# Antibody Fv variants against a bacterial four helix bundle protein

The target was a bacterial four helix bundle protein, or possibly one domain of it.

Target sequence: MAYNSFEDLEVWKRACNLAVQTYEIMKNCRDYGLKDQMTRAAVSIASNIAEGAERDSKAEYIRFLHIAKGSAAELRTQVYIVRKINP

Starting Fv, numbered sequentially along each chain: VH: QVQLVESGGGVVQPGRSLRLSCAASGFTFSDAHMHWVRQAPGKGLEWVAVMRLYGSKKDYVDSVKGRFTISRDNSKNTLYLQMNRLRAEDTAVYYCARDPDSFGEDFDDLIFLDIDVWGQGTTVTVSS VL: DIQMTQSPSSLSASVGDRVTITCRASQGIEEFLGWYQQKPGKAPKRLIYAASTLDSGVPSRFSGSGSGTEFTLTISSVQPEDFVTYYCLQDYTNPLTFGGGTKVEIK

Folding the sequences together gives this model.
Amino acid sequence: MAYNSFEDLEVWKRACNLAVQTYEIMKNCRDYGLKDQMTRAAVSIASNIAEGAERDSKAEYIRFLHIAKGSAAELRTQVYIVRKINP
Amino acid sequence: QVQLVESGGGVVQPGRSLRLSCAASGFTFSDAHMHWVRQAPGKGLEWVAVMRLYGSKKDYVDSVKGRFTISRDNSKNTLYLQMNRLRAEDTAVYYCARDPDSFGEDFDDLIFLDIDVWGQGTTVTVSS
Amino acid sequence: DIQMTQSPSSLSASVGDRVTITCRASQGIEEFLGWYQQKPGKAPKRLIYAASTLDSGVPSRFSGSGSGTEFTLTISSVQPEDFVTYYCLQDYTNPLTFGGGTKVEIK
């Protein structure tokens, strides 16, 4: 079937999997502020990819993908901090 | 390596149909916008159709609307162009073209490329 | 529809010359412009994307500039293999439109 939704995107599936992995890694974390920030950043990657795919113009599509990239940079920073705390 | 291989061209009479295929390999097909571009003998390039990842997804040059249908099968890494009610002016080499977007492995690099890779083309000749 | 006016339609140059090709868009297209090279009987090859970014593996003698409505492809010192046809393409909005092409010929 030629279903052409953002759900067909491998990049979106990867982002969703990353969000699930982030929740699993953080489920026993007692630093609730960091946990909240990391899980929000991870979900934001997938959410912004999906929203961009629903836009009707290239400019809007690109704008949402840049937001997703920003959330990825935020998450990458938070993972680095977690690794330094929990070697 | 990225590769696009078109097939399905041929010689047909006006009013007939052809279906072009483009087999893709070496990249994540589902993450690329895909295009058909044609070139009539001795003429410039003309964009024909796109399968986008955003918005309404499909669009066409006016001269083929209602006659041509672009489609894709991500499970087969294949792009299609169904060409109905062919006319003499549809005679051209038809190129499949990739227009990828790229995220890095960790979503750390975002590249918005226009058409970057073309197939070798398949020739469609519409004559009586 | 966005019209892409490419000039000149042809030009003659000697090896080593600086060559400049211009595309003008009928309305603003930001930086959504690519430059393509096509040898006779072959598929086009991308040289430049996003108006000014050189594609991987493309010689540094090629450069692009411009934004909005006016764009330029420059070959700083044309080589024997560069005597082929060049096209610009806008990918700002559908339908995508190519310039009419510029054939670069040896003088």
């Amino acid at each position: 079937m030629a279903y052409n939704s953002f759900e067909d995107l491998e990049v979106w599936k990867r982002a969703c999997n990353l969000a699930v992995q982030t929740y699993e890694i953080m489920k026993n974390c007692r630093d609730y502020g960091l946990k909240d920030q990391m899980t929000r950043a991870a979900v934001s990657i997938a959410s912004n990819i999906a929203e961009g795919a629903e836009r009707d113009s290239k400019a809007e599509y690109i704008r949402f993908l840049h937001i997703a990239k920003g959330s990825a940079a935020e998450l990458r920073t938070q993972v680095y901090i977690v690794r330094k705390i929990n070697p | 390596q990225v590769q696009l291989v078109e097939s399905g061209g041929g010689v047909v009479q006006p009013g007939r149909s052809l279906r072009l295929s483009c087999a893709a390999s070496g990249f994540t097909f589902s993450d690329a916008h895909m295009h058909w571009v044609r070139q009539a003998p001795g003429k410039g390039l003309e964009w024909v159709a796109v399968m986008r990842l955003y918005g309404s997804k499909k669009d066409y040059v006016d001269s083929v609307k209602g006659r041509f249908t672009i489609s894709r099968d991500n499970s087969k890494n294949t792009l299609y162009l169904q060409m109905n009610r062919l006319r003499a002016e549809d005679t051209a080499v038809y190129y499949c073209a990739r227009d990828p977007d790229s995220f890095g492995e960790d979503f750390d690099d975002l590249i918005f490329l226009d058409i970057d890779v073309w197939g070798q083309g398949t020739t469609v000749t519409v004559s009586s | 529809d966005i019209q892409m006016t490419q000039s000149p339609s042809s030009l003659s140059a000697s090896v080593g010359d600086r060559v400049t090709i211009t595309c003008r868009a009928s309305q603003g297209i930001e930086e959504f412009l690519g430059w393509y090279q096509q040898k006779p009987g072959k598929a086009p090859k991308r040289l430049i994307y996003a108006a000014s970014t050189l594609d991987s593996g493309v010689p540094s003698r090629f450069s692009g500039s411009g934004s909005g409505t006016e764009f330029t492809l420059t070959i700083s010192s044309v080589q024997p293999e560069d005597f082929v046809t060049y096209y610009c393409l806008q990918d700002y909005t559908n339908p995508l439109t190519f310039g009419g092409g510029t054939k670069v010929e040896i003088k």

All structures and binding changes described here were computed, not measured.

## Heavy-chain Leu53Asn + Phe103Tyr + Asp106Trp + Asp108Glu

Heavy-chain Leu53, in CDR-H2, rested against target Leu9. In CDR-H3, Phe103 contacted target Val11, Ile49, Leu65 and Ala68, while Asp106 and Asp108 only grazed the target near Arg76.

The variant was predicted to bind more weakly, and the starting design was retained. No reliable pose emerged. Adding polar groups at two hydrophobic contacts may have been costly, but the four substitutions could not be separated.

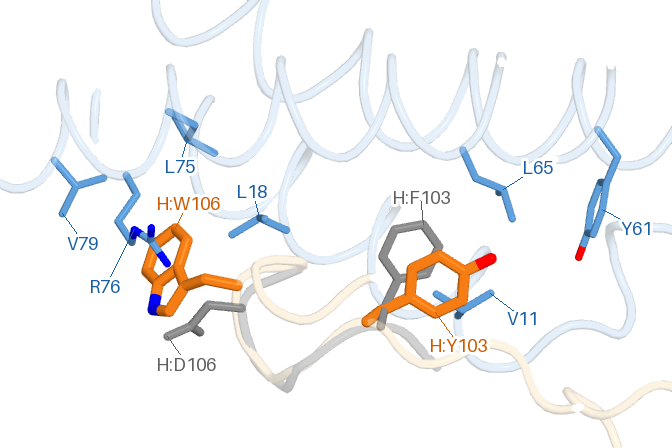
Heavy-chain Phe103Tyr and Asp106Trp are shown with target residues including Val11, Leu65 and Arg76, with old side chains gray, new ones orange and the target's blue. In every panel, a dashed line is a polar contact in that particular model; the text counts only contacts that most of the models share.

## Heavy-chain Leu53Val + Asp101Ile + Ser102Thr

Alongside the Leu53 contact with target Leu9, this variant altered two CDR-H3 positions: Asp101, hydrogen-bonded to target Tyr61, and Ser102, which had no steady partner.

Predicted affinity was essentially unchanged, so the starting design stayed. Val53 touched target Leu9 and Tyr61, Ile101 lay against Lys58 and Tyr61, and Thr102 brushed Val11. Heavy-chain Asp99 gained a salt bridge to target Lys58, while light-chain Asp91 lost a backbone hydrogen bond to it. Gains and losses may have cancelled.

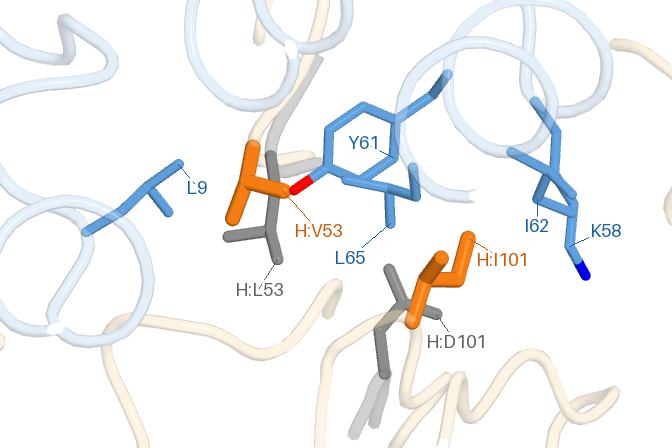
Heavy-chain Leu53Val and Asp101Ile are shown near target Leu9, Lys58 and Tyr61.

## Heavy-chain Tyr54Val + Asp101Ile + Phe103Leu

Tyr54, in CDR-H2, spread across target Ala53, Asp56 to Lys58, and Tyr61. Asp101 held its hydrogen bond to target Tyr61, and Phe103 occupied the hydrophobic patch around Ile49 and Leu65.

The modelled interface improved, and all three substitutions were carried forward. Val54 sat against target Ala53 and Glu54, and Ile101 against Lys58 and Tyr61. Leu103 kept most of the patch and added a backbone hydrogen bond to target Arg14. CDR-H2 also changed partners, with Gly55 now bonding to the backbone of target Asn4 and Arg52 to that of Asp56. Smaller aliphatic side chains may have let the loops settle closer, although no substitution could be credited alone.

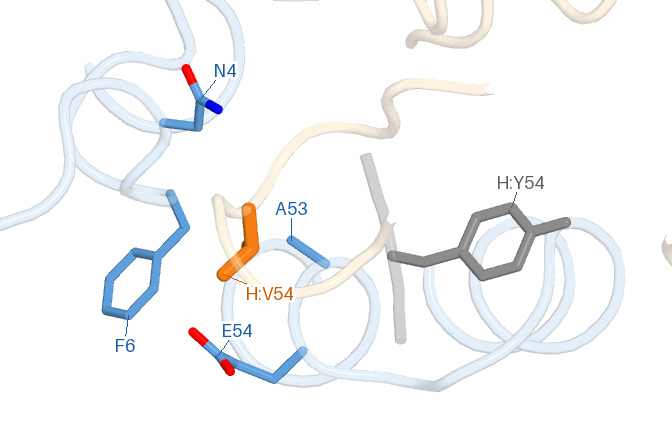
Heavy-chain Tyr54Val is shown with target Asn4, Phe6, Ala53 and Glu54, the old binder superposed on the new pose.

## Heavy-chain Ser30His + Asp99Glu + light-chain Asp91Trp

Heavy-chain Ser30, in CDR-H1, hydrogen-bonded to the backbone of target Asp8. Heavy-chain Asp99 and light-chain Asp91, in CDR-L3, both formed salt bridges with target Lys58.

Predicted affinity decreased sharply, and the variant was dropped without yielding a dependable pose. Every replacement was larger than the original, so crowding around target Lys58 or Asp8 was a plausible cause.

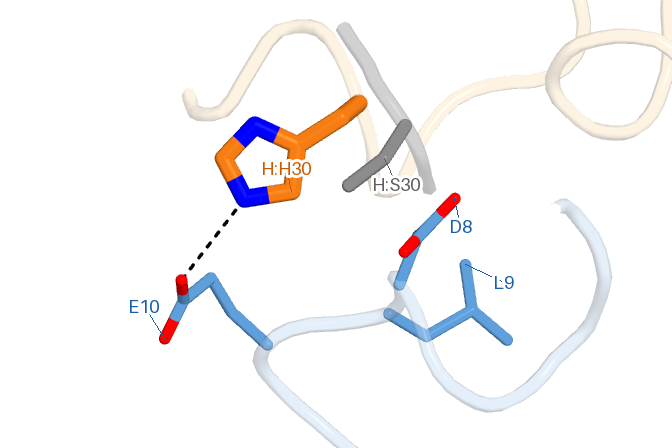
Heavy-chain Ser30His is shown beside target Asp8, Leu9 and Glu10.

## Heavy-chain Ser102Thr

In the best design so far, Ser102 made only glancing contact with target Val11, Arg14 and Leu65.

This variant was predicted to bind more tightly, and Thr102 was kept. It touched the same residues just as lightly, so the contacts did not explain the gain. A beta-branched side chain may have steadied the loop, though its earlier appearance with other substitutions had brought no net benefit.

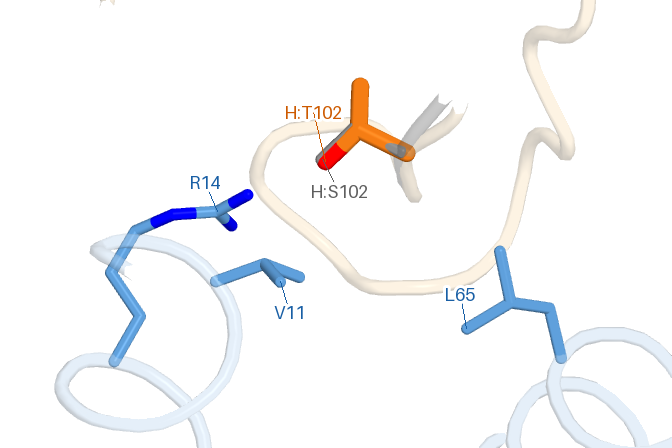
Heavy-chain Ser102Thr is shown with target Val11, Arg14 and Leu65.

## Heavy-chain His33Tyr

His33, in CDR-H1, lay against target Lys58.

The substitution made little difference to predicted binding and was not adopted. Tyr33 made the same contact, and heavy-chain Phe107 picked up target Val11. Either ring apparently sufficed beside the lysine.

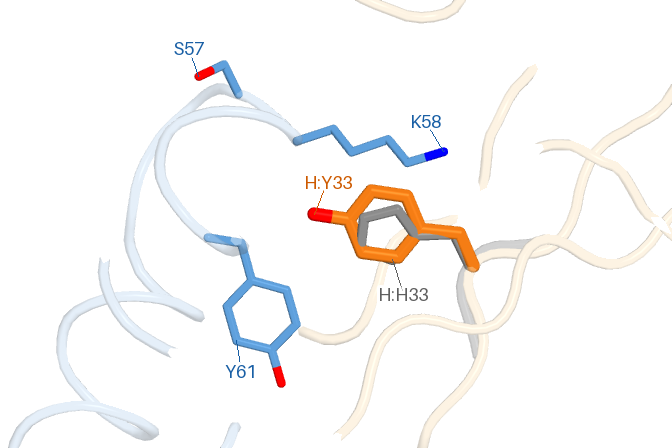
Heavy-chain His33Tyr is shown near target Ser57, Lys58 and Tyr61.

## Heavy-chain Arg52Tyr + Asp99Phe + Leu103Ile

Arg52 bonded to the backbone of target Asp56 and also touched Ser57. Asp99 paired with target Lys58, and Leu103 contacted Val11, Ile49 and Leu65.

Together these were predicted to impair binding severely, and none was kept. The complex could not be placed with confidence. Phenylalanine could not replace the salt bridge, and isoleucine's branching may have fitted the patch poorly, but the individual costs remained unknown.

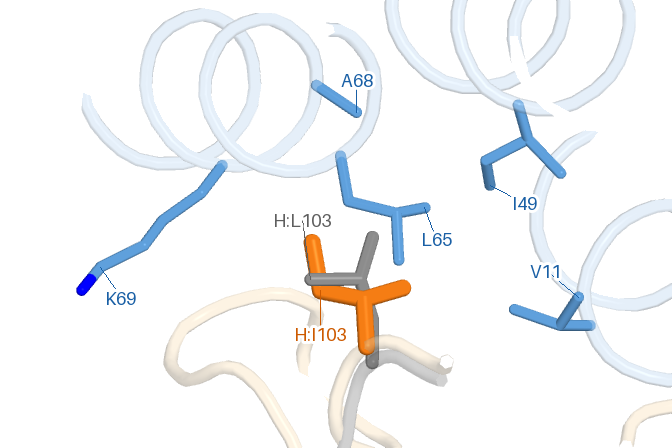
Heavy-chain Leu103Ile is shown among target Val11, Ile49, Leu65, Ala68 and Lys69.

## Heavy-chain Ser30Pro + Leu103Met + Leu110Gly + light-chain Phe32Leu

Heavy-chain Ser30 bonded to target Asp8, Leu103 filled the hydrophobic patch, and Leu110, also in CDR-H3, covered target Leu65 and His66. Light-chain Phe32, in CDR-L1, leaned on target Ile62.

The modelled interface deteriorated greatly, leaving the best design so far in place. Met103 reached further, to target Ala68 and Lys69, and light-chain Leu32 touched Ala59 and Ile62. However, Pro30 lost the hydrogen bond and Gly110 gave up the leucine's packing. Those losses probably outweighed the additions, even with heavy-chain Ile111 moving onto target Leu65 and His66.

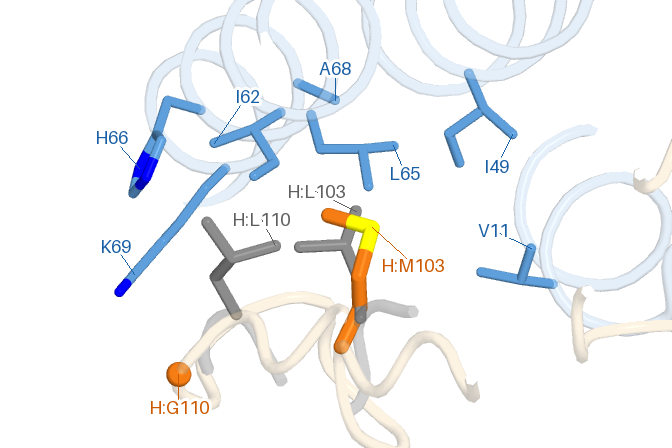
Heavy-chain Leu103Met and Leu110Gly are shown with target residues including Ile49, Leu65, His66 and Lys69.

## Heavy-chain His33Tyr + light-chain Leu96Asp

Heavy-chain His33 still lay against target Lys58, whereas light-chain Leu96, in CDR-L3, had no lasting target contact.

Predicted affinity increased, and both substitutions were adopted. Tyr33 now touched target Tyr61 as well as Lys58, while Asp96 made no steady contact. Because His33Tyr alone had been neutral on the same background, the gain appeared to need Asp96, alone or with the tyrosine. It may have acted indirectly, through its charge or by repositioning nearby loops.

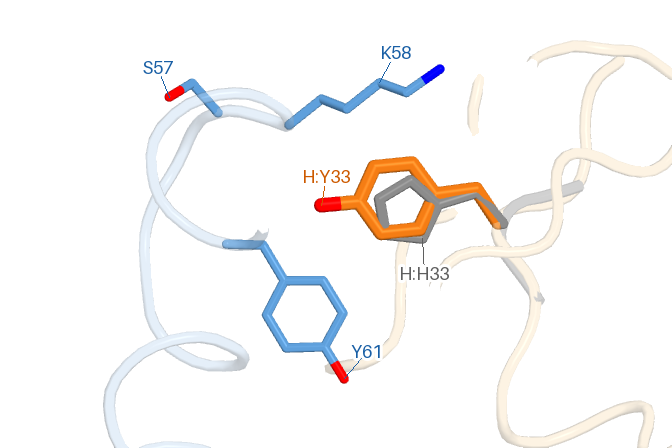
Heavy-chain His33Tyr is shown beside target Ser57, Lys58 and Tyr61.

## Heavy-chain Leu53Val + Phe112Tyr + light-chain Asp55Ala + Asp91Gly

Heavy-chain Leu53 contacted target Leu9 and Tyr61, and Phe112, in CDR-H3, contacted Ile62. Light-chain Asp55, in CDR-L2, had no steady partner, while Asp91 formed a salt bridge with target Lys58.

The variant was predicted to bind better and became the best design so far. Val53 added target Ala53 to its contacts, Tyr112 stayed on Ile62, and light-chain Ala55 remained uninvolved. Gly91 gave up the salt bridge, perhaps affordably because heavy-chain Asp99 and Asp114 both paired with the lysine in this design. The source of the gain was not isolated.

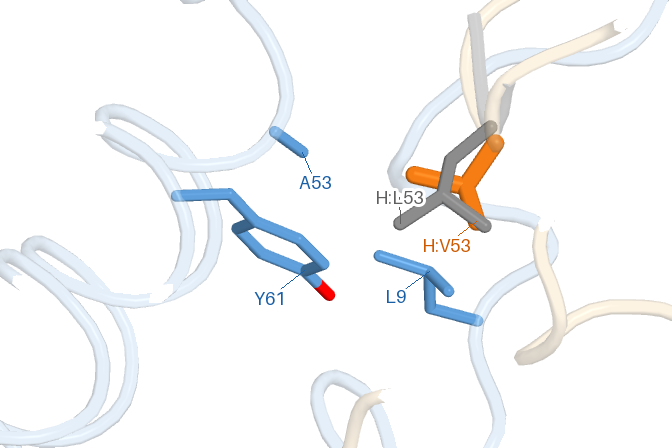
Heavy-chain Leu53Val is shown with target Leu9, Ala53 and Tyr61.

## Light-chain Glu31Asp

Glu31, in CDR-L1, had no persistent contact with the target.

Predicted binding held level, and the substitution was left out. Asp31 also lacked a partner, so shortening the side chain while keeping its charge probably changed little.

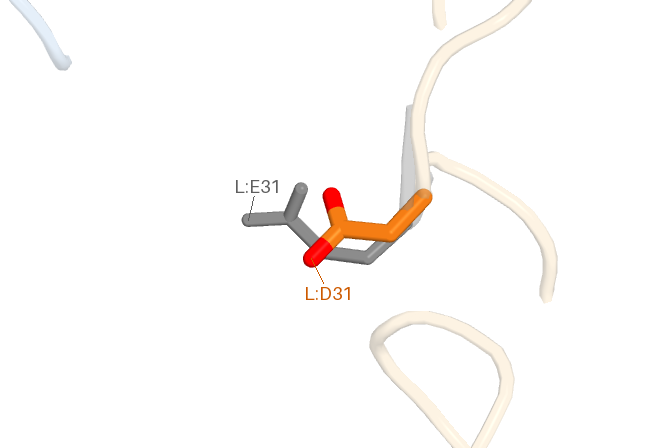
Light-chain Glu31Asp is shown, with no target residue near enough to draw.

## Light-chain Glu31Asp + Thr53Asn + Asn94Ser

These residues lay in CDR-L1, CDR-L2 and CDR-L3, respectively, and none engaged the target steadily.

The modelled interface neither improved nor deteriorated appreciably, and the best design so far stood. The replacements formed no steady contacts either, suggesting that these positions tolerated conservative polar changes.

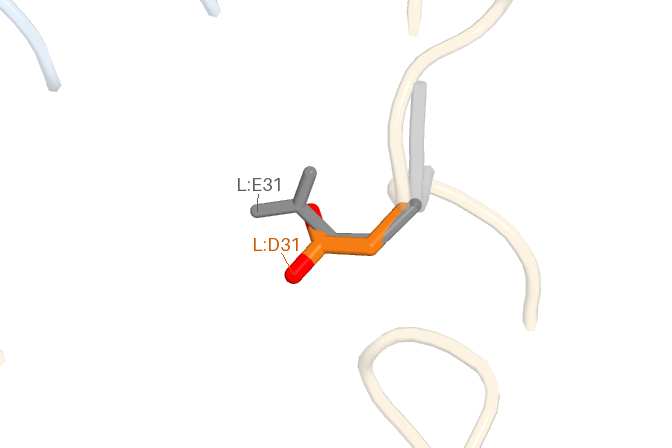
Light-chain Glu31Asp is shown without target residues, none being within drawing range.

## Heavy-chain Leu103Ile + Phe107Gly + light-chain Glu30Leu

Heavy-chain Leu103 contacted target Ile49 and Leu65 and bonded to Arg14 through the backbone. Phe107, further along CDR-H3, nestled among target Arg14, Ala15, Leu18 and Ile45. Light-chain Glu30 formed a salt bridge with target Arg63.

The variant was predicted to bind far more weakly and was discarded. None of the new residues held a steady contact, and heavy-chain Gly104 lost its backbone bond to target Arg14. Removing the phenylalanine ring may have unmoored the loop tip, with the other two substitutions possibly adding to the loss.

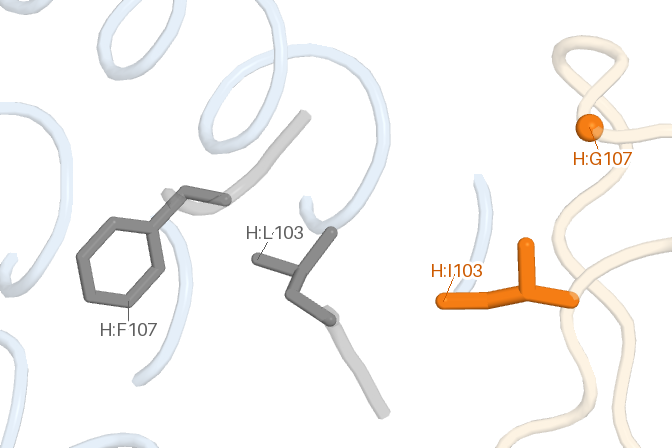
Heavy-chain Phe107Gly and Leu103Ile are shown with the old binder superposed on the new pose and no target residue close enough to draw.

## Heavy-chain Val53Lys + Thr102Ser + light-chain Phe32Val

Heavy-chain Val53 sat among target Leu9, Ala53 and Tyr61, and Thr102 skimmed Val11, Arg14 and Leu65. Light-chain Phe32 covered target Lys58, Ala59 and Ile62.

A large decrease in predicted affinity followed, and nothing was carried forward. Lys53 gained a salt bridge to target Glu54 but left Leu9 and Tyr61, while light-chain Val32 scarcely reached the target. Ser102 kept the same light contacts but reversed an earlier favorable substitution. The new ion pair seemingly could not make up for these losses.

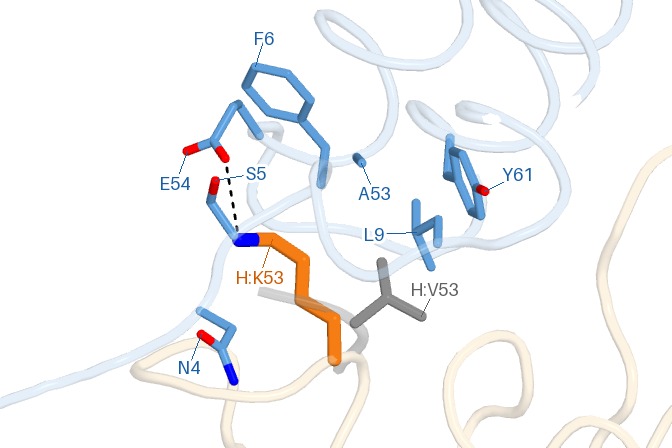
Heavy-chain Val53Lys is shown with target residues including Leu9, Ala53, Glu54 and Tyr61.

## Heavy-chain Arg52Gly

Arg52 hydrogen-bonded to the backbone of target Asp56.

Predicted binding was about the same, and the arginine was retained. Gly52 made no steady contact, which suggested that the bond contributed little on balance.

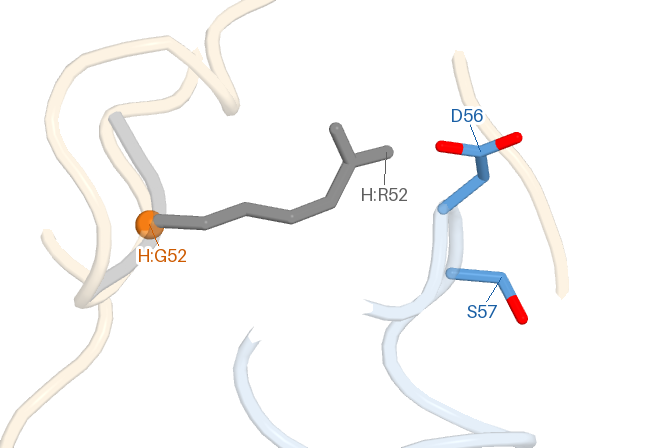
Heavy-chain Arg52Gly is shown beside target Asp56 and Ser57.

## The final design

The best design overall carried heavy-chain His33Tyr + Leu53Val + Tyr54Val + Asp101Ile + Ser102Thr + Phe103Leu + Phe112Tyr and light-chain Asp55Ala + Asp91Gly + Leu96Asp. It was predicted to bind far better than the start, with a confidently modelled interface.

Final sequence: VH: QVQLVESGGGVVQPGRSLRLSCAASGFTFSDAYMHWVRQAPGKGLEWVAVMRVVGSKKDYVDSVKGRFTISRDNSKNTLYLQMNRLRAEDTAVYYCARDPITLGEDFDDLIYLDIDVWGQGTTVTVSS VL: DIQMTQSPSSLSASVGDRVTITCRASQGIEEFLGWYQQKPGKAPKRLIYAASTLASGVPSRFSGSGSGTEFTLTISSVQPEDFVTYYCLQGYTNPDTFGGGTKVEIK

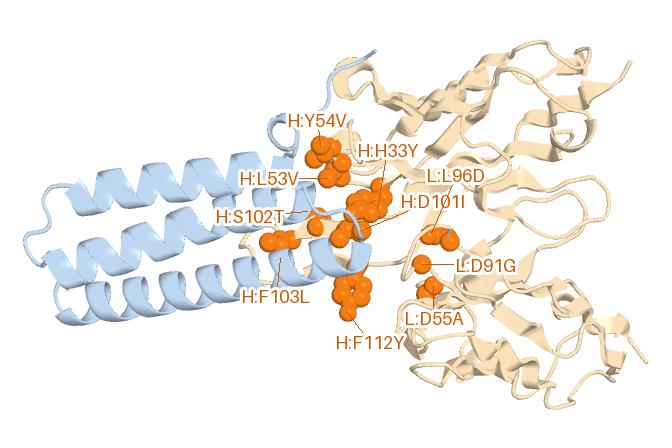
The final complex is shown with the target pale blue, the binder pale orange and the side chains that differ from the start as orange spheres.

## What the predictions favored

The predictions favored hydrophobic CDR-H3 side chains on the target's helices. Heavy-chain Leu103 met target Ile49 and Leu65, Phe107 met Ala15, Leu18 and Ile45, and Leu110 met Leu65 and His66, while the loop's backbone bonded to Arg14. Threonine at heavy-chain 102 was the only gain isolated by a single substitution.

In CDR-H2, compact valines at 53 and 54 suited the surface formed by target Phe6, Leu9 and Ala53. Target Lys58 and Tyr61 were flanked by heavy-chain Tyr33 and Ile101, with short acidic side chains at 99 and 114 pairing with the lysine. Heavy-chain Tyr112 and light-chain Phe32 supplied aromatic cover for target Ile62. Heavy-chain Ser30 and light-chain Glu30 made polar links to target Asp8 and Arg63, respectively.

Variants fared worse in the predictions when they put glycine at heavy-chain 107 or 110, a polar residue at 53, a larger residue at 99, or anything in place of Ser30 or Leu103. So did those that shrank light-chain Phe32 or put tryptophan at light-chain 91. Each warning came from combined substitutions, so none was established for its position alone.